A phenylalanine, set in a helix beside several leucines, is the lone aromatic residue of the site considered here on Cmr5, the CRISPR type III-B/RAMP module-associated protein of Caldicoprobacter faecalis. A nanobody was varied against this target in steps, each compared with the best sequence so far, termed the working design. Every structure and effect described was computed, and none rests on a binding measurement.

The target sequence was: MYSSLESIINDVAFKIVERGVLADKGEIDNFLGVLSGDGVYAMWVYAKSKGKDEKLMNELKPVLQRIVPDKFRDGNDYESFFKEIAEDLPTLLFVKDILERILTYARYHAKAMEGSR

The starting nanobody was: QVKLEESGGGLVQAGGSLRLSCAASERSFSIYYMAWFRQAPGAEREFVAVINQDGTRTYYADSVKGRFTISRDNAKVTVYLQMNNLKREDTAVYFCAVIILRETEDQIKLKIYWGQGTQVTVSS

The two are predicted to dock like this:
């Protein structure tokens, strides 16, 4: 029996690659680097600087709604969300870990697609 | 229902070292994170370090990077904090925390359990 969290993580990671939200392994590595080194808010700002914030957040929305339903609302006020979780360190670290896992799996999917036809 | 027993605190001179330990009664792999926080008198509790379930991912507050090392022993359900090159500003009550992931049909929720705290005092 699969964990619902693991299933959601795998599905989101696949869709990020399948739908071309992040173009390739190199771009995913850049996002992972920002996330791991500078945190969740920094990664969102980075996505915004690349014009990818809306598409990326649309894919992340189902996982965020499930893991932080009390703080992630059905609006598109992402800046307020990221500022809110920054004040709750356990939640911030949980979100960071889940996002790192999503990008890690996306990296694997992207690498596999680069090696296939 | 998780009980946490912290040990290893005490008085130490600046530049010295201490090793904190925290044993949890929970024996389940459902403990997602083990962490250390600290609270100086009159201050808010602040994050120190965290380690994930298999020990492959750690994260540290900037103020302790390079000086503190978190580790865990899953067989003993115990987390450690090795504190080197201690400074006066490290003086605080140190709290162990375990973060358990609880899944429901439609949500995944964090549950955090806190220890009682152990005093670390760094003298000049």
């Amino acid at each position: 029996m699969y964990s619902s969290l693991e299933s959601i993580i795998n599905d989101v990671a696949f869709k990020i690659v399948e739908r071309g939200v992040l173009a390739d392994k190199g771009e995913i590595d850049n996002f992972l680097g920002v996330l791991s080194g500078d945190g969740v808010y920094a990664m969102w700002v980075y996505a915004k600087s690349k014009g990818k914030d809306e598409k990326l957040m649309n894919e992340l929305k189902p996982v965020l709604q499930r893991i932080v339903p009390d703080k992630f609302r059905d609006g598109n006020d992402y800046e307020s969300f990221f500022k809110e979780i920054a004040e709750d360190l356990p939640t911030l670290l949980f979100v960071k870990d889940i996002l790192e896992r999503i990008l890690t799996y996306a990296r694997y999917h992207a690498k596999a697609m680069e090696g296939s036809r | 229902q998780v009980k946490l027993e912290e040990s290893g605190g005490g008085l130490v001179q600046a530049g010295g070292s201490l090793r904190l330990s925290c044993a949890a009664s929970e024996r389940s792999f459902s403990i997602y994170y083990m962490a250390w926080f600290r609270q100086a008198p009159g201050a808010e509790r602040e994050f120190v370090a965290v380690i994930n379930q298999d020990g492959t991912r750690t994260y540290y507050a900037d103020s302790v990077k390079g000086r503190f090392t978190i580790s865990r022993d899953n067989a003993k359900v115990t987390v450690y904090l090795q504190m080197n090159n201690l400074k006066r500003e490290d003086t605080a009550v140190y709290f162990c925390a375990v973060i358990i992931l609880r899944e429901t049909e439609d949500q995944i929720k964090l549950k955090i359990y806190w220890g009682q705290g152990t005093q670390v005092t760094v003298s000049s």

Numbering is sequential along each chain and follows no antibody scheme.

The starting nanobody could not be placed reliably on Cmr5, so its residues had no assignable contacts. The first step changed Tyr32 to Arg in its first binding loop, CDR1, and Glu103 to Leu in CDR3. The pair was predicted to be damaging. The more positive variant also lacked a definite pose, leaving the decline unexplained.

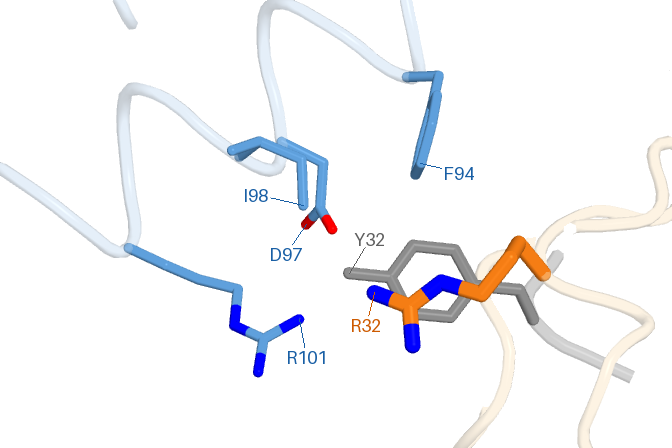
Binder Tyr32 to Arg near target Phe94, Asp97 and Arg101, with the old side chain gray, the new one orange and target residues blue. These views use one predicted model apiece and draw its polar contacts as dashes; the discussion ignores those that don't recur across predictions.

The second step combined Tyr32 to Asp and Tyr33 to Trp in CDR1 with Glu103 to Gly and Ile112 to Phe in CDR3. These substitutions were predicted to diminish binding, and no dependable interface formed around the new aromatic rings.

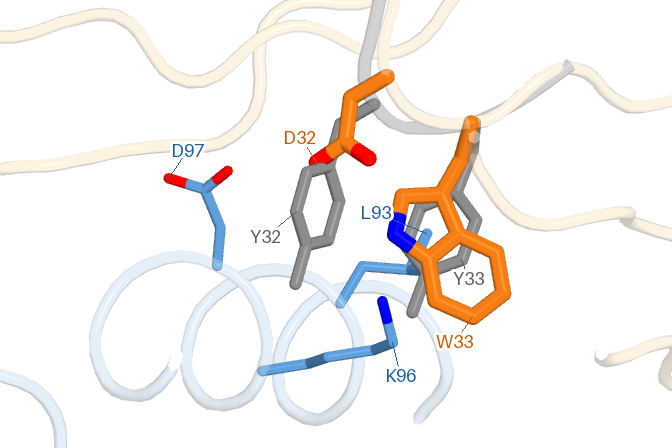
Binder Tyr33 to Trp and Tyr32 to Asp, with target Leu93, Lys96 and Asp97.

Next, the binder was made more hydrophobic by Tyr32 to Phe, Tyr59 to Met, Asp106 to Leu and Ile108 to Leu. The predicted effect was damaging, and the placement remained uncertain.

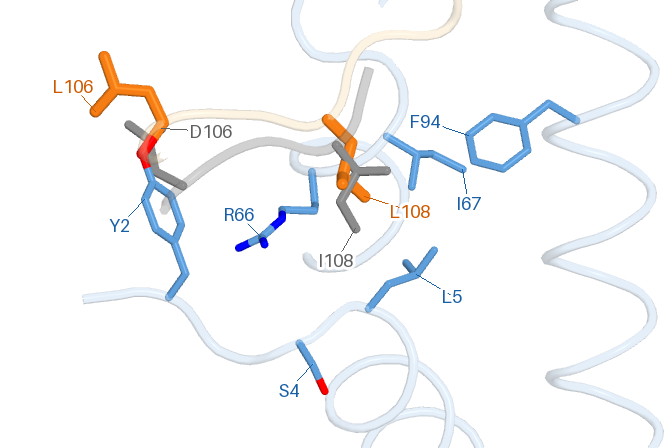
Binder Ile108 to Leu and Asp106 to Leu, with target Leu5, Arg66 and Ile67.

The fourth step redistributed the binder's aromatic residues through Tyr32 to Gly, Tyr33 to Asn, Tyr59 to Phe and Leu110 to Tyr. Binding was predicted to diminish, with no trustworthy contacts to show why.

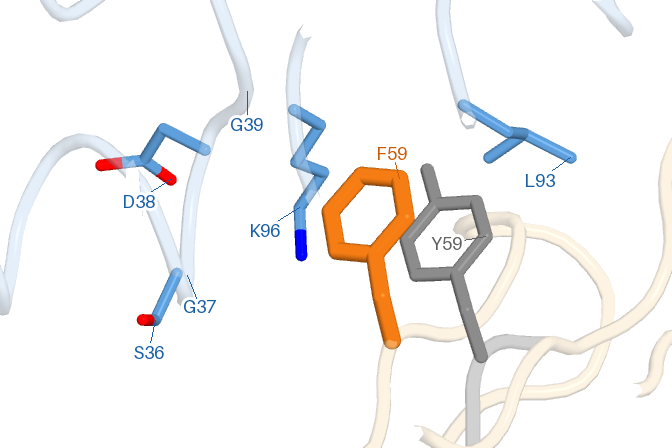
Binder Tyr59 to Phe, with target Asp38, Leu93 and Lys96.

In the fifth step, Arg57 to Ser in CDR2 accompanied Glu105 to Gly, Asp106 to Glu and Ile108 to Tyr in CDR3. The set was predicted to be tolerated, but it brought neither a gain nor a settled pose and was not kept.

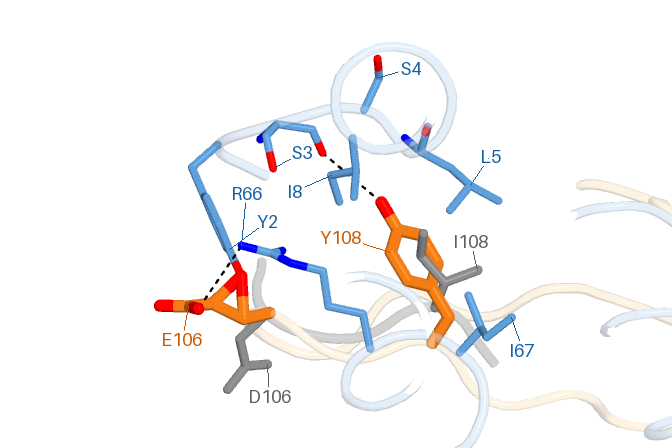
Binder Ile108 to Tyr and Asp106 to Glu, with target Ser4, Leu5 and Arg66.

The sixth step removed three hydroxyl groups from the binder, by Tyr32 to Phe, Tyr33 to Phe and Tyr59 to Leu. Predicted binding was essentially unchanged and the orientation still unresolved, so the starting sequence remained the working design.

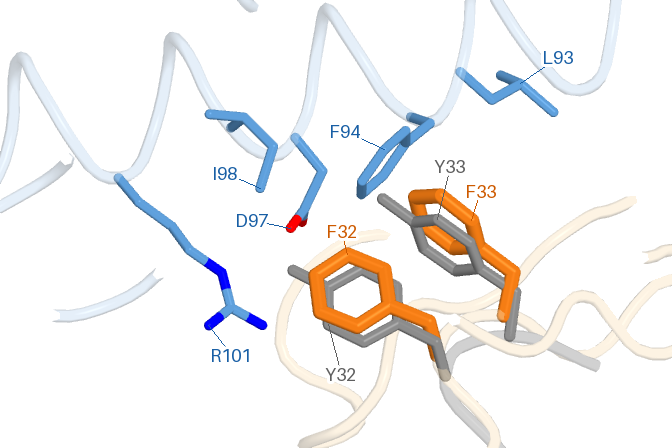
Binder Tyr32 to Phe and Tyr33 to Phe, with target Leu93, Phe94 and Asp97.

The seventh step was confined to CDR3: Asp106 to Glu, Ile108 to Tyr, Lys109 to Arg and Ile112 to Tyr. It was predicted to be advantageous, and all four substitutions entered the working design, which now had a defined pose. Tyr108 lay against target Leu5, Arg66 and Ile67, hydrogen-bonded to Ser4 and the Leu5 backbone, and paired its own backbone with that of Arg66. Glu106 formed a salt bridge and a backbone hydrogen bond with target Arg66. Arg109 rested on target Pro69 and paired with the charge of Asp70, while Tyr112 met target Pro90 and hydrogen-bonded to Asp88.

Complementary charges around an aromatic anchor plausibly held the loop in place. Glu106 and Tyr108 had brought no gain in the fifth step, however, so any benefit from them apparently depended on the accompanying substitutions.

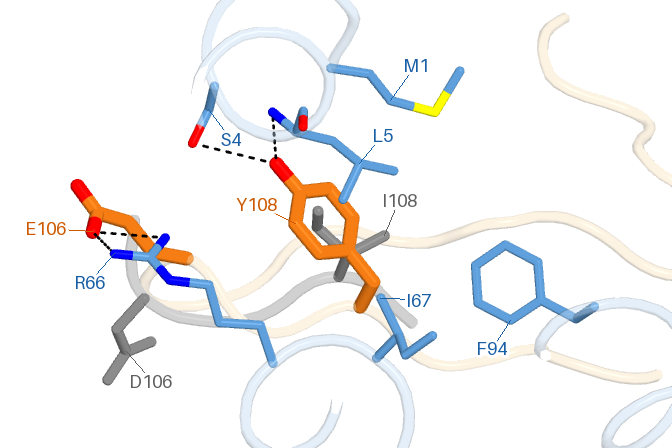
Binder Ile108 to Tyr and Asp106 to Glu, with target Leu5, Arg66, Ile67 and Phe94.

The eighth step introduced Ile99 to Glu, Gln107 to Pro and Tyr108 to Phe. Ile99 had touched target Pro90, Gln107 had touched Pro69, and Tyr108 had occupied the patch around Leu5. The combination was predicted to be severely damaging, and the defined pose was lost. A carboxylate against a nonpolar ring, a proline constraining the loop or the missing hydroxyl could each have contributed.

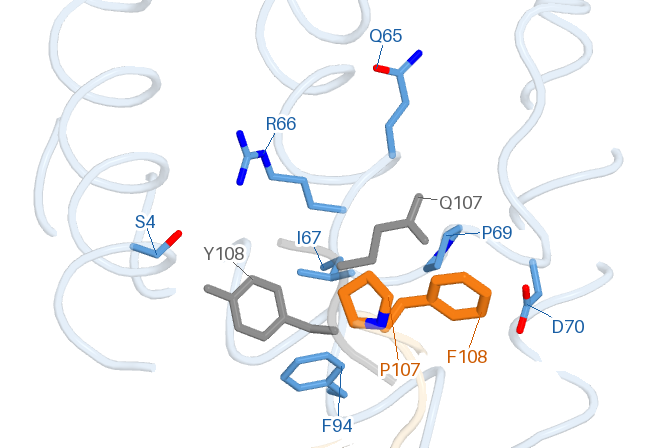
Binder Tyr108 to Phe and Gln107 to Pro, with target Ser4, Arg66 and Pro69.

The ninth step made Ser28 to Thr, Arg57 to Ser and Leu101 to Pro. In the binder, Ser28 had no regular partner, Arg57 formed salt bridges with target Asp97 and Glu100, and Leu101 leaned on target Phe94. Together the substitutions were predicted to boost binding greatly, and they were carried forward.

Ser57 hydrogen-bonded to target Lys96, Pro101 kept the contact with Phe94, and Thr28 remained free. Binder Tyr33, Phe47 and Asn52 gained packing against target Asp97, Pro90 and Leu93, respectively, although Tyr33 lost its hydrogen bonds to the target backbone and Glu106 its salt bridge. The smaller serine may have let the helix settle more snugly, and proline may have stiffened CDR3, but neither effect was isolated.

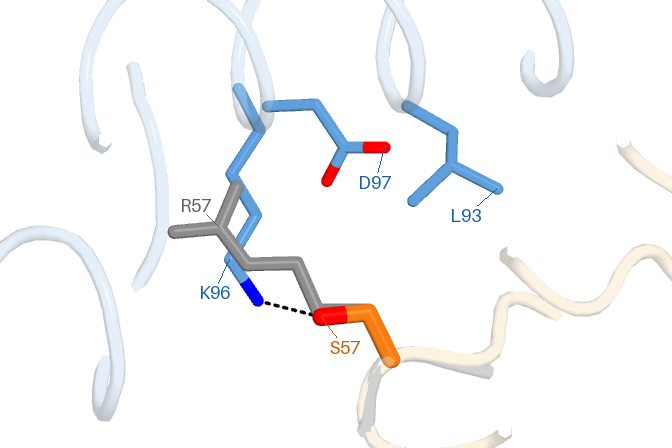
Binder Arg57 to Ser, with target Leu93, Lys96 and Asp97.

Gln53 to Lys and Gln107 to Gly followed, at binder residues that had grazed target Asp97 and rested on Pro69, respectively. This pair was predicted to be advantageous and joined the working design. Lys53 made no lasting contact and Gly107 only brushed target Arg66 and Pro69, but binder Asn52 gained a hydrogen bond to Asp97. Meanwhile Glu106 lost its contacts with target Tyr2 and Arg66, and Arg109 its salt bridge to Asp70. These contacts did not clearly explain the gain, though lysine may have suited the nearby acidic surface.

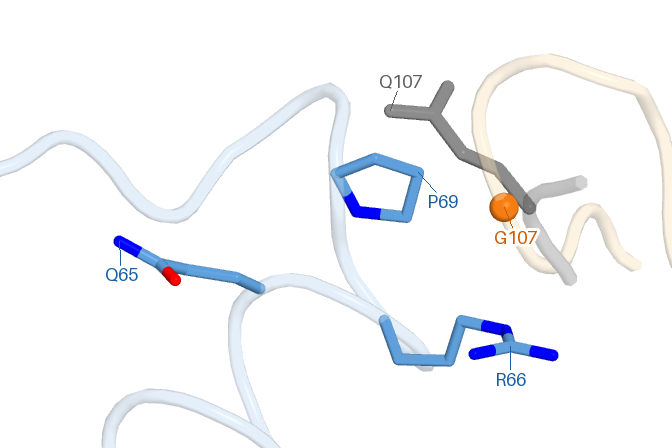
Binder Gln107 to Gly, with target Gln65, Arg66 and Pro69.

The eleventh step comprised Tyr33 to Trp, Val50 to Trp, Glu106 to Leu and Leu110 to His. Tyr33 had covered target Leu93 and Phe94 and hydrogen-bonded to Asp97, while Val50 had touched Leu93. Glu106 had skimmed target Pro69, and Leu110 had spanned Pro90, Thr91 and Phe94. Binding was predicted to diminish sharply. Both tryptophans preserved the old contacts, and new hydrogen bonds appeared elsewhere, yet His110 no longer reached target Thr91. Binder Phe47, Asn52 and Tyr59 also lost packing against Pro90, Leu93 and Leu92, respectively, suggesting that the added bulk displaced the helix.

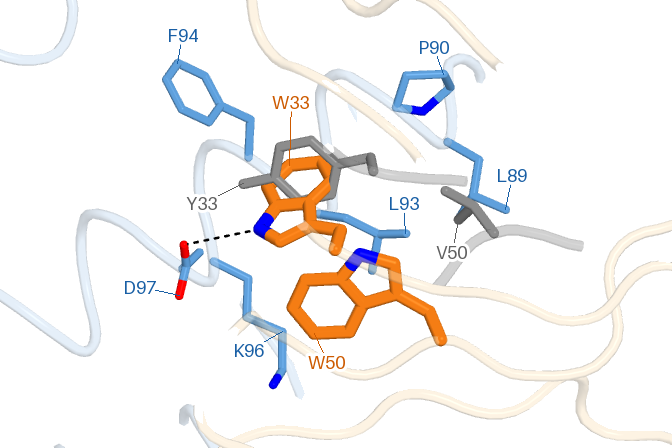
Binder Tyr33 to Trp and Val50 to Trp, with target Pro90, Leu93, Phe94 and Asp97.

The twelfth step made Tyr33 to Met, Ser57 to Lys, Tyr59 to Met and Tyr108 to Arg. Ser57 had by then only glancing contacts, whereas Tyr33 sat over target Leu93, Phe94 and Asp97, Tyr59 over Leu89, Leu92 and Leu93, and Tyr108 over Leu5, Arg66, Ile67 and Phe94. The set was predicted to be highly damaging. Met59 retained its partners, but Met33 lost target Asp97, Arg108 lost packing against Arg66 and Ile67, and binder Asn52 let go of Leu93 and Asp97. Lys57 formed salt bridges with target Asp97 and Glu100, which apparently could not compensate for the poorer fit.

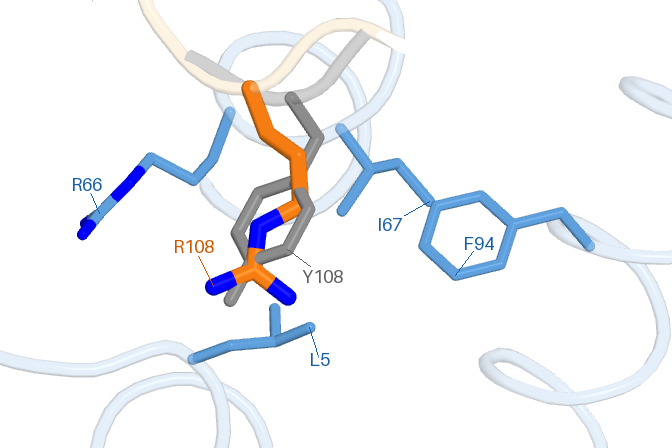
Binder Tyr108 to Arg, with target Leu5, Arg66, Ile67 and Phe94.

Next came Tyr33 to Phe, Val50 to Ala and Leu110 to Ile, all at binder residues lining the target helix between Pro90 and Asp97. These were predicted to diminish binding greatly. Ile110 kept the same partners, but Phe33 lost both the Asp97 hydrogen bond and the Phe94 contact, and Ala50 scarcely reached Leu93. Binder Phe47, Asn52 and Tyr59 also lost some packing, while Tyr32 gained contacts. The fit probably depended on details as small as a hydroxyl or the methyl groups of valine.

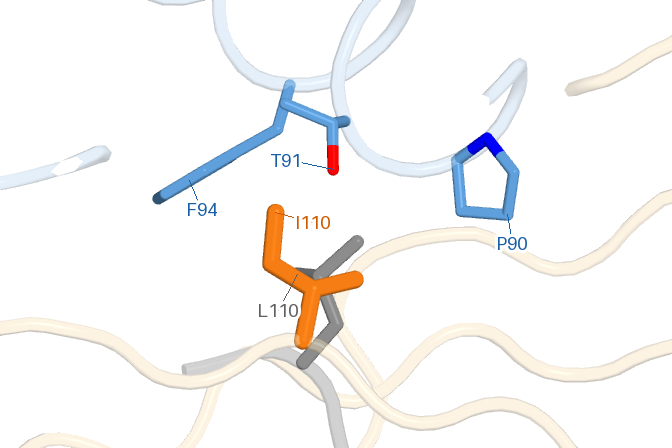
Binder Leu110 to Ile, with target Pro90, Thr91 and Phe94.

The fourteenth step combined Val50 to Leu, Asn52 to Lys, Pro101 to Met and Glu103 to Tyr. Val50 and Asn52 had shared target Leu93, with Asn52 also bonding to Asp97; Pro101 had met target Phe94, and Glu103 had formed a salt bridge with Arg66. The predicted effect was severely damaging, and no reliable pose survived. Every replacement was larger, so crowding was a plausible cause, as was the removal of the polar pairings.

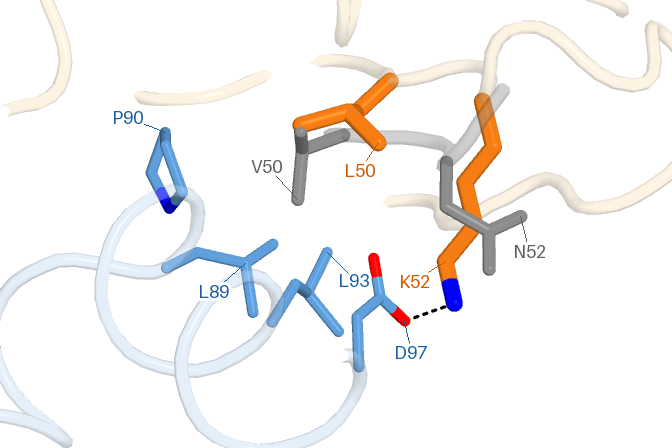
Binder Val50 to Leu and Asn52 to Lys, with target Leu89, Leu93 and Asp97.

Thr56 to Ser, Arg102 to Val and Thr104 to Ile then altered binder residues with no persistent target contact. They were predicted to be tolerated, without benefit, and were not adopted. The new side chains likewise found no partners, which probably explained their neutrality.

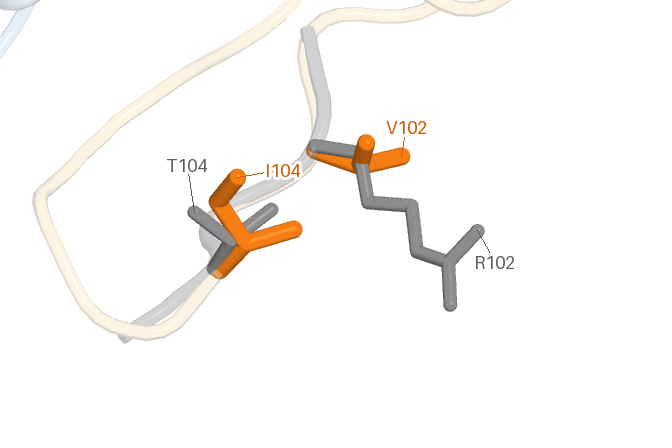
Binder Thr104 to Ile and Arg102 to Val, with no target residue near enough to draw.

The sixteenth step made Ile100 to Val and Glu105 to Gly, at CDR3 positions that did not steadily engage Cmr5. Predicted binding stayed about level, presumably because neither replacement engaged it either, and the working design was retained.

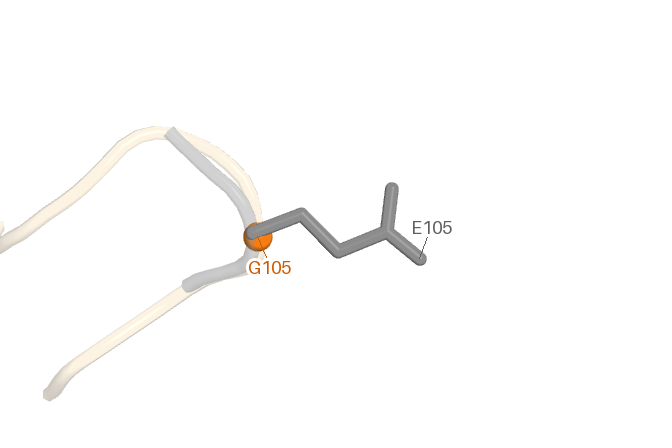
Binder Glu105 to Gly, with no target residue within drawing range.

The best design overall was therefore that of the tenth step, with a confidently modelled interface and predicted binding far better than at the start. It carried Ser28 to Thr, Gln53 to Lys, Arg57 to Ser, Leu101 to Pro, Asp106 to Glu, Gln107 to Gly, Ile108 to Tyr, Lys109 to Arg and Ile112 to Tyr.

Its sequence was: QVKLEESGGGLVQAGGSLRLSCAASERTFSIYYMAWFRQAPGAEREFVAVINKDGTSTYYADSVKGRFTISRDNAKVTVYLQMNNLKREDTAVYFCAVIIPRETEEGYRLKYYWGQGTQVTVSS

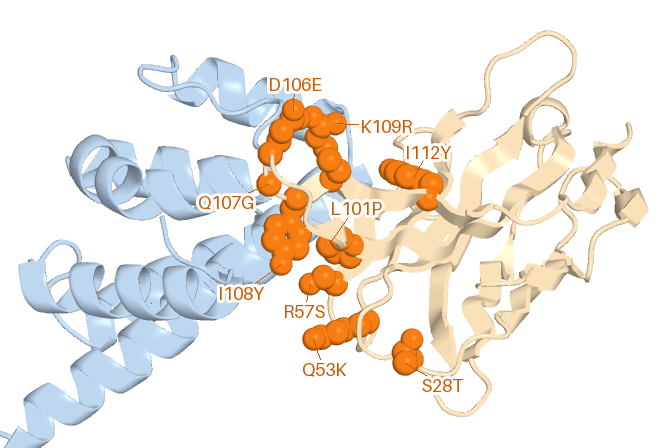
The final complex, with the target pale blue, the binder pale orange and side chains differing from the start as orange spheres.

Taken together, the predictions favored a closely fitted, largely nonpolar surface against the target helix from Leu89 to Phe94. The binder supplied it through aromatic Tyr33, Phe47 and Tyr59 and aliphatic Val50, Ile99, Pro101 and Leu110, with Tyr33 and Asn52 hydrogen-bonding to target Asp97. Alongside, aromatic Tyr108 linked target Phe94 to the patch of Leu5, Arg66 and Ile67, acidic Glu103 paired with Arg66, and Arg109 lay against Asp70. Although substitutions were only assessed in groups, the predictions argued against resizing the side chains at binder positions 33 and 50, placing charges at 52, 99 or 108, and trading close packing for salt bridges from position 57.